# Mutational analysis of an antibody Fv directed at RsfS

The target was the ribosomal silencing factor RsfS from Eubacteriales.

Target sequence: MEISERAKRIAEILDNKKAQDIVILKVADMTIISDYFVVASAPNVSHVQTLAEEVQLKLREEEGASPIRTEGEREGRWVVIDYGDVLVHIFHKEERGFYQLERLWKVEGNFYDYSAEHKEQ

Starting Fv, numbered sequentially along each chain: VH: QVQLVQSGAEVKKPGASVKVSCKASGYTSLIQIDHWVRQAPGQGLEWMGRILLPIGRTKYAPRLQDRVTMTRDTSTSTVYMELSSLRSEDTAVYYCARDTPRFIAFGYWGQGTTVTVSS VL: DVVMTQSPLSLPVTLGQPASISCKSSQSLKKSKGNKYRNWFQQRPGQSPRRLIYESSSRDSGVPDRFSGSGSGTDFTLKISRVEAEDVGVYYCMQMSRQDETFGQGTRLEIK

Computed backbone of the complex, before any changes:
Amino acid sequence: MEISERAKRIAEILDNKKAQDIVILKVADMTIISDYFVVASAPNVSHVQTLAEEVQLKLREEEGASPIRTEGEREGRWVVIDYGDVLVHIFHKEERGFYQLERLWKVEGNFYDYSAEHKEQ
Amino acid sequence: QVQLVQSGAEVKKPGASVKVSCKASGYTSLIQIDHWVRQAPGQGLEWMGRILLPIGRTKYAPRLQDRVTMTRDTSTSTVYMELSSLRSEDTAVYYCARDTPRFIAFGYWGQGTTVTVSS
Amino acid sequence: DVVMTQSPLSLPVTLGQPASISCKSSQSLKKSKGNKYRNWFQQRPGQSPRRLIYESSSRDSGVPDRFSGSGSGTDFTLKISRVEAEDVGVYYCMQMSRQDETFGQGTRLEIK
């Protein structure tokens, strides 16, 4: 599976801030609205909010990129950050298990378990 | 099992605005694309725009971009289409539609809302 | 702007005979993976439109196998192998893109 540099970088930023269960879904062949979903979780609201802030800070600093829209930052239960080509989903871990996002969108050849592939680092 | 139920027929004067609602039932999806399509009497289908849920990102048909606004209320599973500065040629049936899972386009359609613009 | 041109616009057909509807896009779809974003819709008299074909050739659930879609590049076709009375209505091709979504003008199918 080919993964864009932006999707990889967002996953790395999340990993550096100790996000859990980081996965990348390639959706470019499924929809016109985006190319990738990057999904992660965290154990509490404060950590979810910190992850969302860090992704936005780093992409602004490194790429001059700002999201088109964001949703859910105040509540910290399910944050969506829309960069157009990448949709970032950061869940409180209780919400992650309820929504089962990767089960709904995973098809053959479109899934990358970033956390599993990088746990040796 | 998804149903899209639209608000009732409306009669408006030129220059006014209309806001049509489309309420989904049957299930709540995590990420959805909803579309609005209109059909003037005796004419074909015209795409008006789409909205990505829950984030609210929109894309509008270029010829309507200055007059159309699409919004959502995720707490009530409802999307809205508002068309301003109405003209007689805006008389049409307005449909909402929703992609089926995995973004397969236009799988569910609302029943249509007749908007009549007359003096 | 993508323009979708259907042919014919009016299609009278004898019951049991085949029907074919052409759609041509003004934009080549090879670079954009266009087959993924081409659809056909049926609108029976007095009803909302219904999806028949998605991704150029995939039949939607509940669509009889007498309907088939095909095509490549700028040209794609909807075929009905044997027209039945319930097939009366208007048929629309459609193409999606990140910029917009465009319907053809429609083809009115009627029984002679």

All structures and effects on binding were computed, not measured.

## Heavy CDR-H1 and the aromatic patch

The first variant carried heavy L30V and, in comparison to the starting design, showed a predicted loss of affinity. In CDR-H1, leucine had rested against target W78, F91, Y99 and L101, whereas valine no longer reached F91. The shorter side chain presumably filled this hydrophobic patch less well. The starting design remained the current lead.

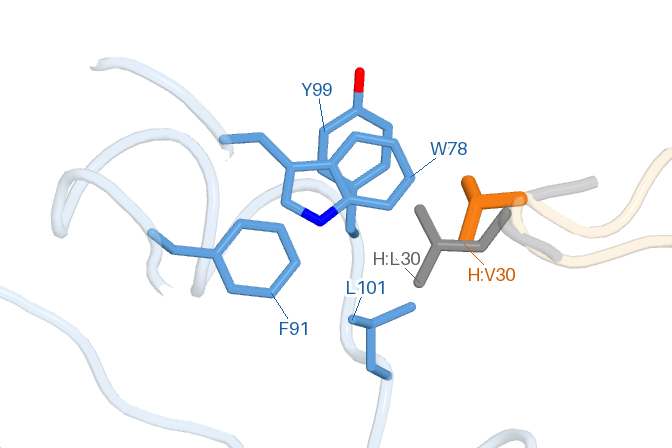
Heavy L30V, with the old side chain in gray, the new one in orange and target W78, F91, Y99 and L101 in blue. Here and below, any dashes link polar atoms that lie close in one sampled model; the description keeps to bonds found in a majority of the models.

Versus the current lead, heavy L30V/R102V was predicted to bind far worse. Heavy R102, in CDR-H3, had lain against target M30 and W105, but the double mutant could not be placed reliably on the target. Since L30V alone had been less damaging, removing the long arginine side chain probably added to the loss. Neither mutation was kept.

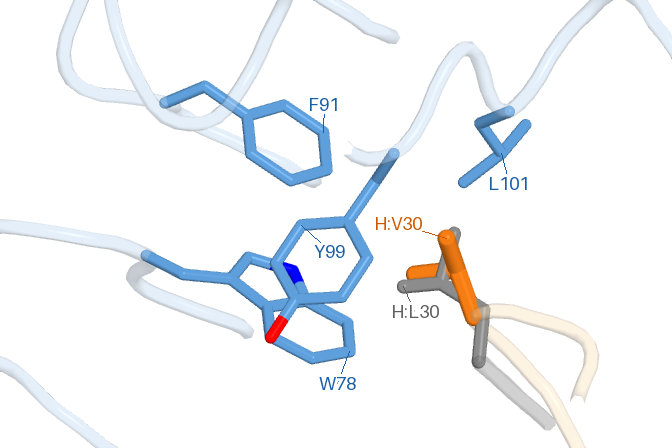
Heavy L30V in the double mutant, with target W78, F91, Y99 and L101.

Heavy I31F/R57I probably made little difference to binding in the model. In CDR-H1, I31 had touched target F37, H89 and L101, while phenylalanine met W78, L101, L104 and W105. In CDR-H2, R57 had formed a salt bridge with target D82, hydrogen-bonded to the backbone of I33 and touched I68; isoleucine lay against E71 and V80 instead. The pose shifted, with contacts gained and lost elsewhere, so opposing effects may have cancelled. The current lead was retained.

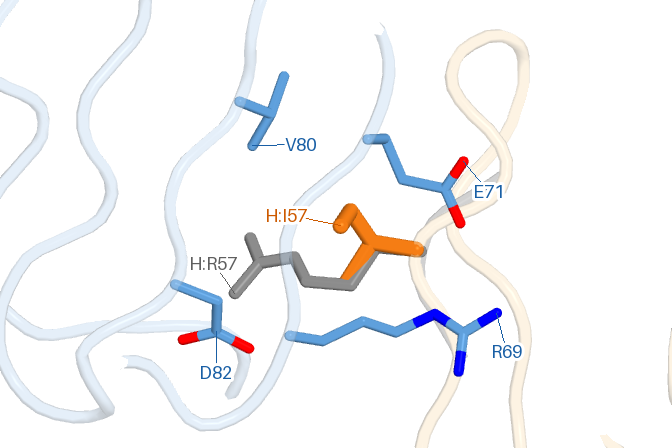
Heavy R57I, with the old binder superposed on the new pose, beside target R69, E71, V80 and D82.

The variant combining heavy L30K with light Y37F showed a computed gain in affinity over the current lead. Of the four target residues contacted by leucine, lysine retained only W78. In CDR-L1, phenylalanine gave up the tyrosine's hydrogen bonds to the backbone of target A28 and T31, but stayed against T31 and I32 and added M30. A nonpolar ring may suit this partly hydrophobic loop, although the contacts did not clearly explain the gain and neither mutation was tested alone. Both were carried forward.

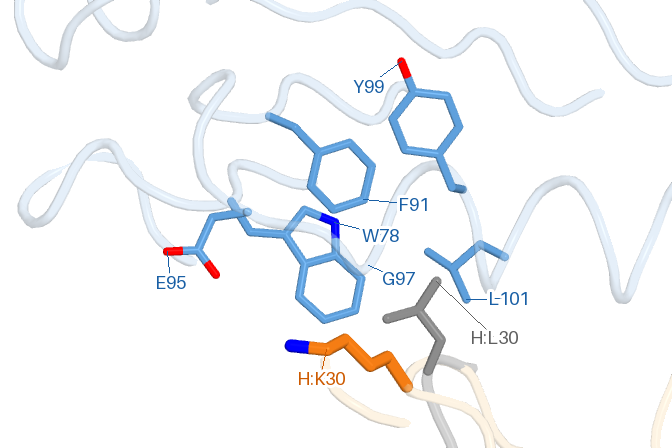
Heavy L30K, with target W78, F91, E95, G97, Y99 and L101.

## Heavy CDR-H2 and the light-chain loops

Versus the new lead, heavy R57K was expected to bind far worse. Arginine had linked target D82 and the backbone of I33, and no dependable complex emerged with lysine. Lysine preserves the charge, but its single amino group may have been unable to serve both partners as the broad guanidinium group did. The mutation was discarded.

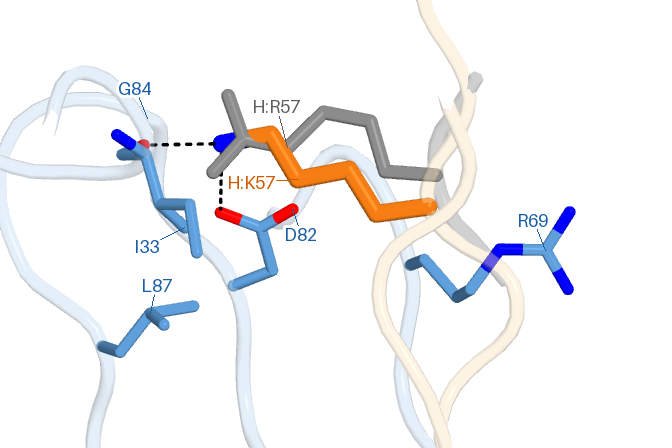
Heavy R57K, with target I33, R69, D82, G84 and L87.

Light S97W probably impaired binding severely, according to the prediction. This CDR-L3 serine had only grazed target I32, and with tryptophan the position of the Fv became uncertain. The bulky indole may have crowded the interface or disturbed its own loop. Serine was retained.

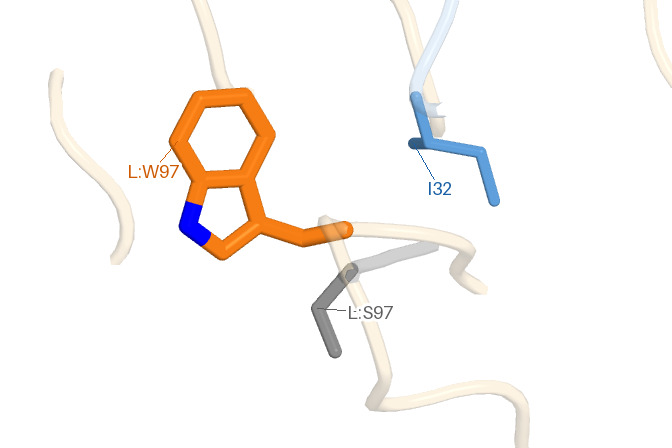
Light S97W, with target I32.

In comparison to the current lead, the binder carrying light K36T showed essentially no change in predicted affinity. The CDR-L1 lysine had made marginal contact with target D29, and threonine made no consistent contact, as would fit a peripheral position. The mutation was not adopted.

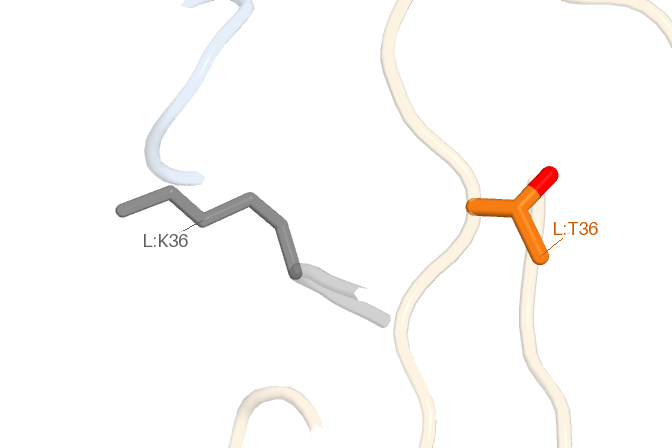
Light K36T, with the old binder superposed on the new pose and no target residue near enough to be drawn.

Versus the current lead, heavy I55N bound far worse in the calculation and was dropped. In CDR-H2, isoleucine had spanned target R69, T70, E71, V80 and D82, with a backbone hydrogen bond to R69. Asparagine yielded no trustworthy binding mode. Its amide, though similar in size, is costly to remove from water and may have been a poor partner for V80 and the aliphatic stems of the surrounding charged residues.

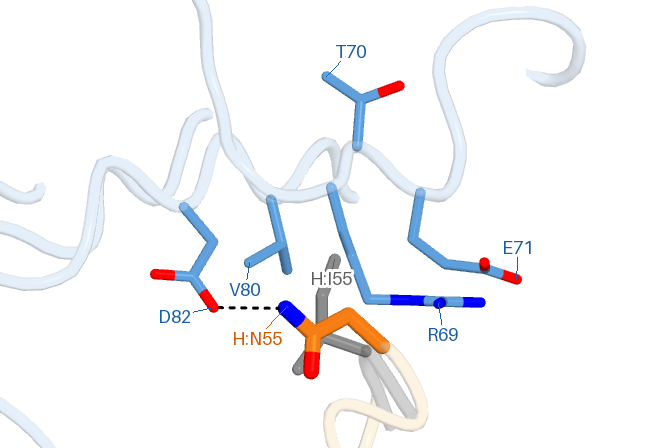
Heavy I55N, with target R69, T70, E71, V80 and D82.

Heavy I55P together with light R98V probably improved binding, as modelled. Proline preserved the backbone hydrogen bond to target R69 and the packing against R69, V80 and D82, while releasing T70 and E71. The adjacent heavy P54 also reached target V80. In CDR-L3, valine only brushed target I32, losing the arginine's hydrogen bond to that residue's backbone and its salt bridge with D35. Proline may have stiffened CDR-H2 while keeping the site nonpolar, but the two contributions could not be separated. This variant became the current lead.

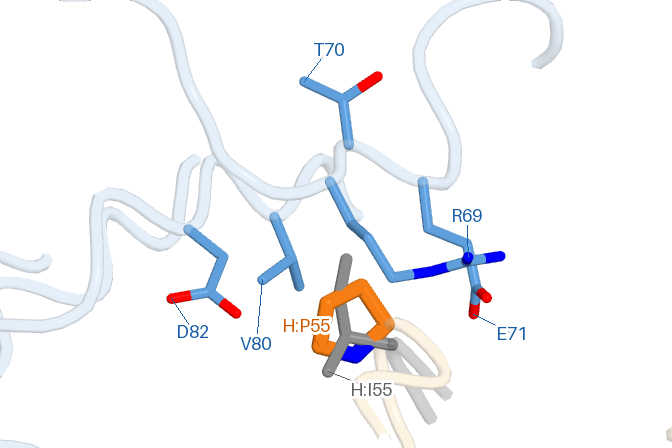
Heavy I55P, with target R69, T70, E71, V80 and D82.

## The target strands around W78 and V80

The binder carrying heavy I33Y/P54Y showed a large predicted loss of affinity relative to the current lead. Heavy Y33, in CDR-H1, kept the contact with target I33 and added I32. Heavy Y54 kept target W78 and V80, adding E71 and a hydrogen bond to the W78 backbone. However, the pose shifted, separating heavy K30, I31 and R102 from target G97, L101 and M30, respectively. The larger rings apparently gained local contacts at the expense of the wider fit, and the pair was set aside.

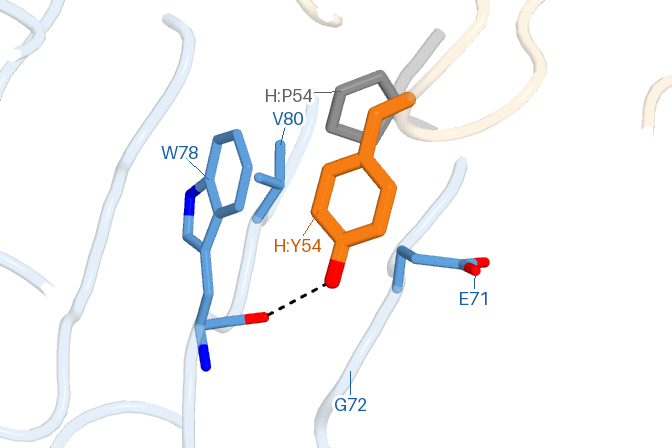
Heavy P54Y, with target E71, G72, W78 and V80.

Versus the current lead, heavy R57L was predicted to bind better. Leucine exchanged the salt bridge with target D82 and the hydrogen bond to the I33 backbone for packing across R69, E71, V80, D82 and L87. As the Fv repositioned, heavy K30 left target W78 and G97 for F98 and Y99, hydrogen-bonding to the F98 backbone, and heavy L52 parted from target I33. Position 57 thus seemed to allow either arginine's polar network or a nonpolar fit against the strands, with lysine perhaps achieving neither. R57L was carried forward.

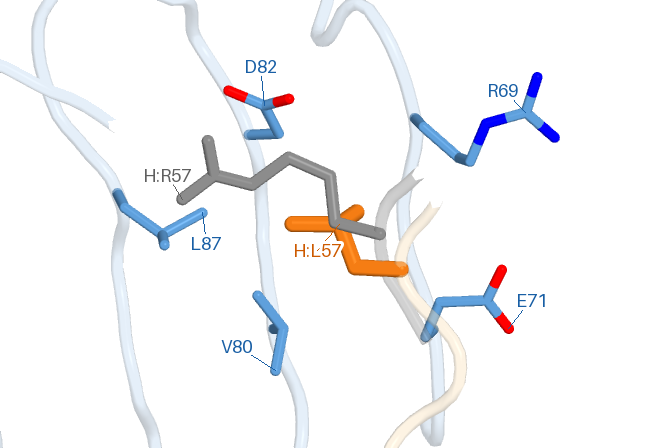
Heavy R57L, with the old binder superposed on the new pose, beside target R69, E71, V80, D82 and L87.

Heavy L57V combined with light M96S probably caused a steep fall in modelled binding. Heavy L57 had covered the target strands and light M96, in CDR-L3, had rested on target I32, but the variant gave no reliable structure for comparison. Both mutations removed hydrophobic surface, so either could have been responsible. Neither was kept.

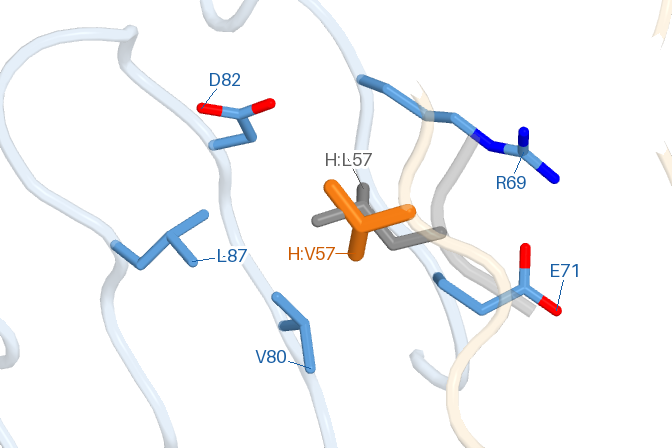
Heavy L57V, with target R69, E71, V80, D82 and L87.

## Light CDR-L1 and the acidic target loop

In comparison to the current lead, the binder carrying light K33Y showed a large computed loss of affinity. Lysine had lain against target D29 and made a backbone hydrogen bond to it, whereas tyrosine touched A28 and hydrogen-bonded to D35. Light K31 also lost its salt bridge with target D35, and light S32 its hydrogen bond to target D29. One new bond seemingly could not replace this network or the positive charge, and the lead was unchanged.

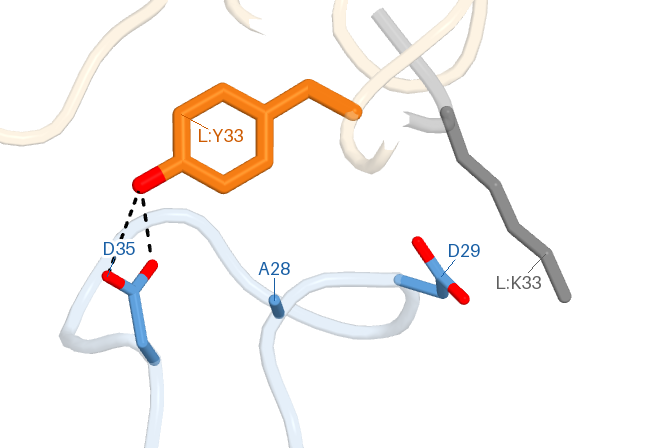
Light K33Y, with target A28, D29 and D35.

Versus the current lead, heavy R50Y paired with light K31F was expected to bind far worse. In CDR-H2, tyrosine kept the arginine's contact with target I32, adding I33 and a hydrogen bond to R69. Light F31 still touched target A28 but lacked the lysine's hydrogen bond to that backbone and its salt bridge with D35. Light K33 also lost its backbone hydrogen bond to target D29. Damage to the CDR-L1 network was a plausible cause, although R50Y could not be excluded. The pair was not adopted.

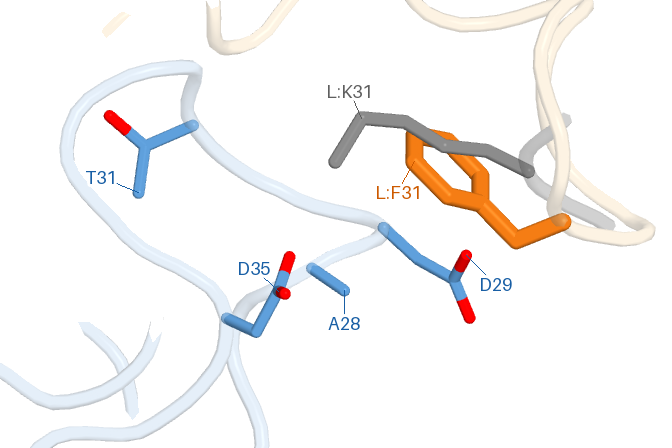
Light K31F, with target A28, D29, T31 and D35.

## The interface as a whole

The best design carried heavy L30K/I55P/R57L and light Y37F/R98V. It was predicted to bind far better than the starting Fv, and its interface was modelled with confidence.

Its sequence was: VH: QVQLVQSGAEVKKPGASVKVSCKASGYTSKIQIDHWVRQAPGQGLEWMGRILLPPGLTKYAPRLQDRVTMTRDTSTSTVYMELSSLRSEDTAVYYCARDTPRFIAFGYWGQGTTVTVSS VL: DVVMTQSPLSLPVTLGQPASISCKSSQSLKKSKGNKFRNWFQQRPGQSPRRLIYESSSRDSGVPDRFSGSGSGTDFTLKISRVEAEDVGVYYCMQMSVQDETFGQGTRLEIK

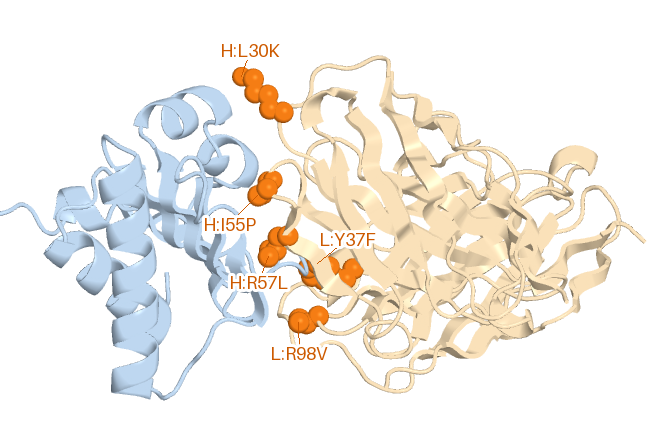
The final complex, with the target in pale blue, the binder in pale orange and side chains differing from the start as orange spheres.

The predictions favored a binder that engaged three regions of RsfS. Against the strands around target W78, V80 and L87, they preferred nonpolar side chains of modest size, namely heavy P54, P55 and L57, despite the charged residues nearby. Heavy K30 supplied a hydrogen bond at target F98, while the hydrophobic heavy I31 and F103 covered the helical residues Y99, L101, L104 and W105. The target loop called for mixed chemistry, with nonpolar light F37 and M96 around I32, and basic or polar light K31, S32 and K33 facing D29 and D35.

As single changes, the predictions disfavored valine at heavy 30, asparagine at heavy 55, lysine at heavy 57, and bulky aromatics at light 33 or 97. Evidence from paired mutations alone also argued against aromatics at heavy 33, 50 and 54 or light 31, and against shortening heavy L57, heavy R102 or light M96. Added local contacts were a poor guide to predicted affinity when they came at the cost of interactions elsewhere.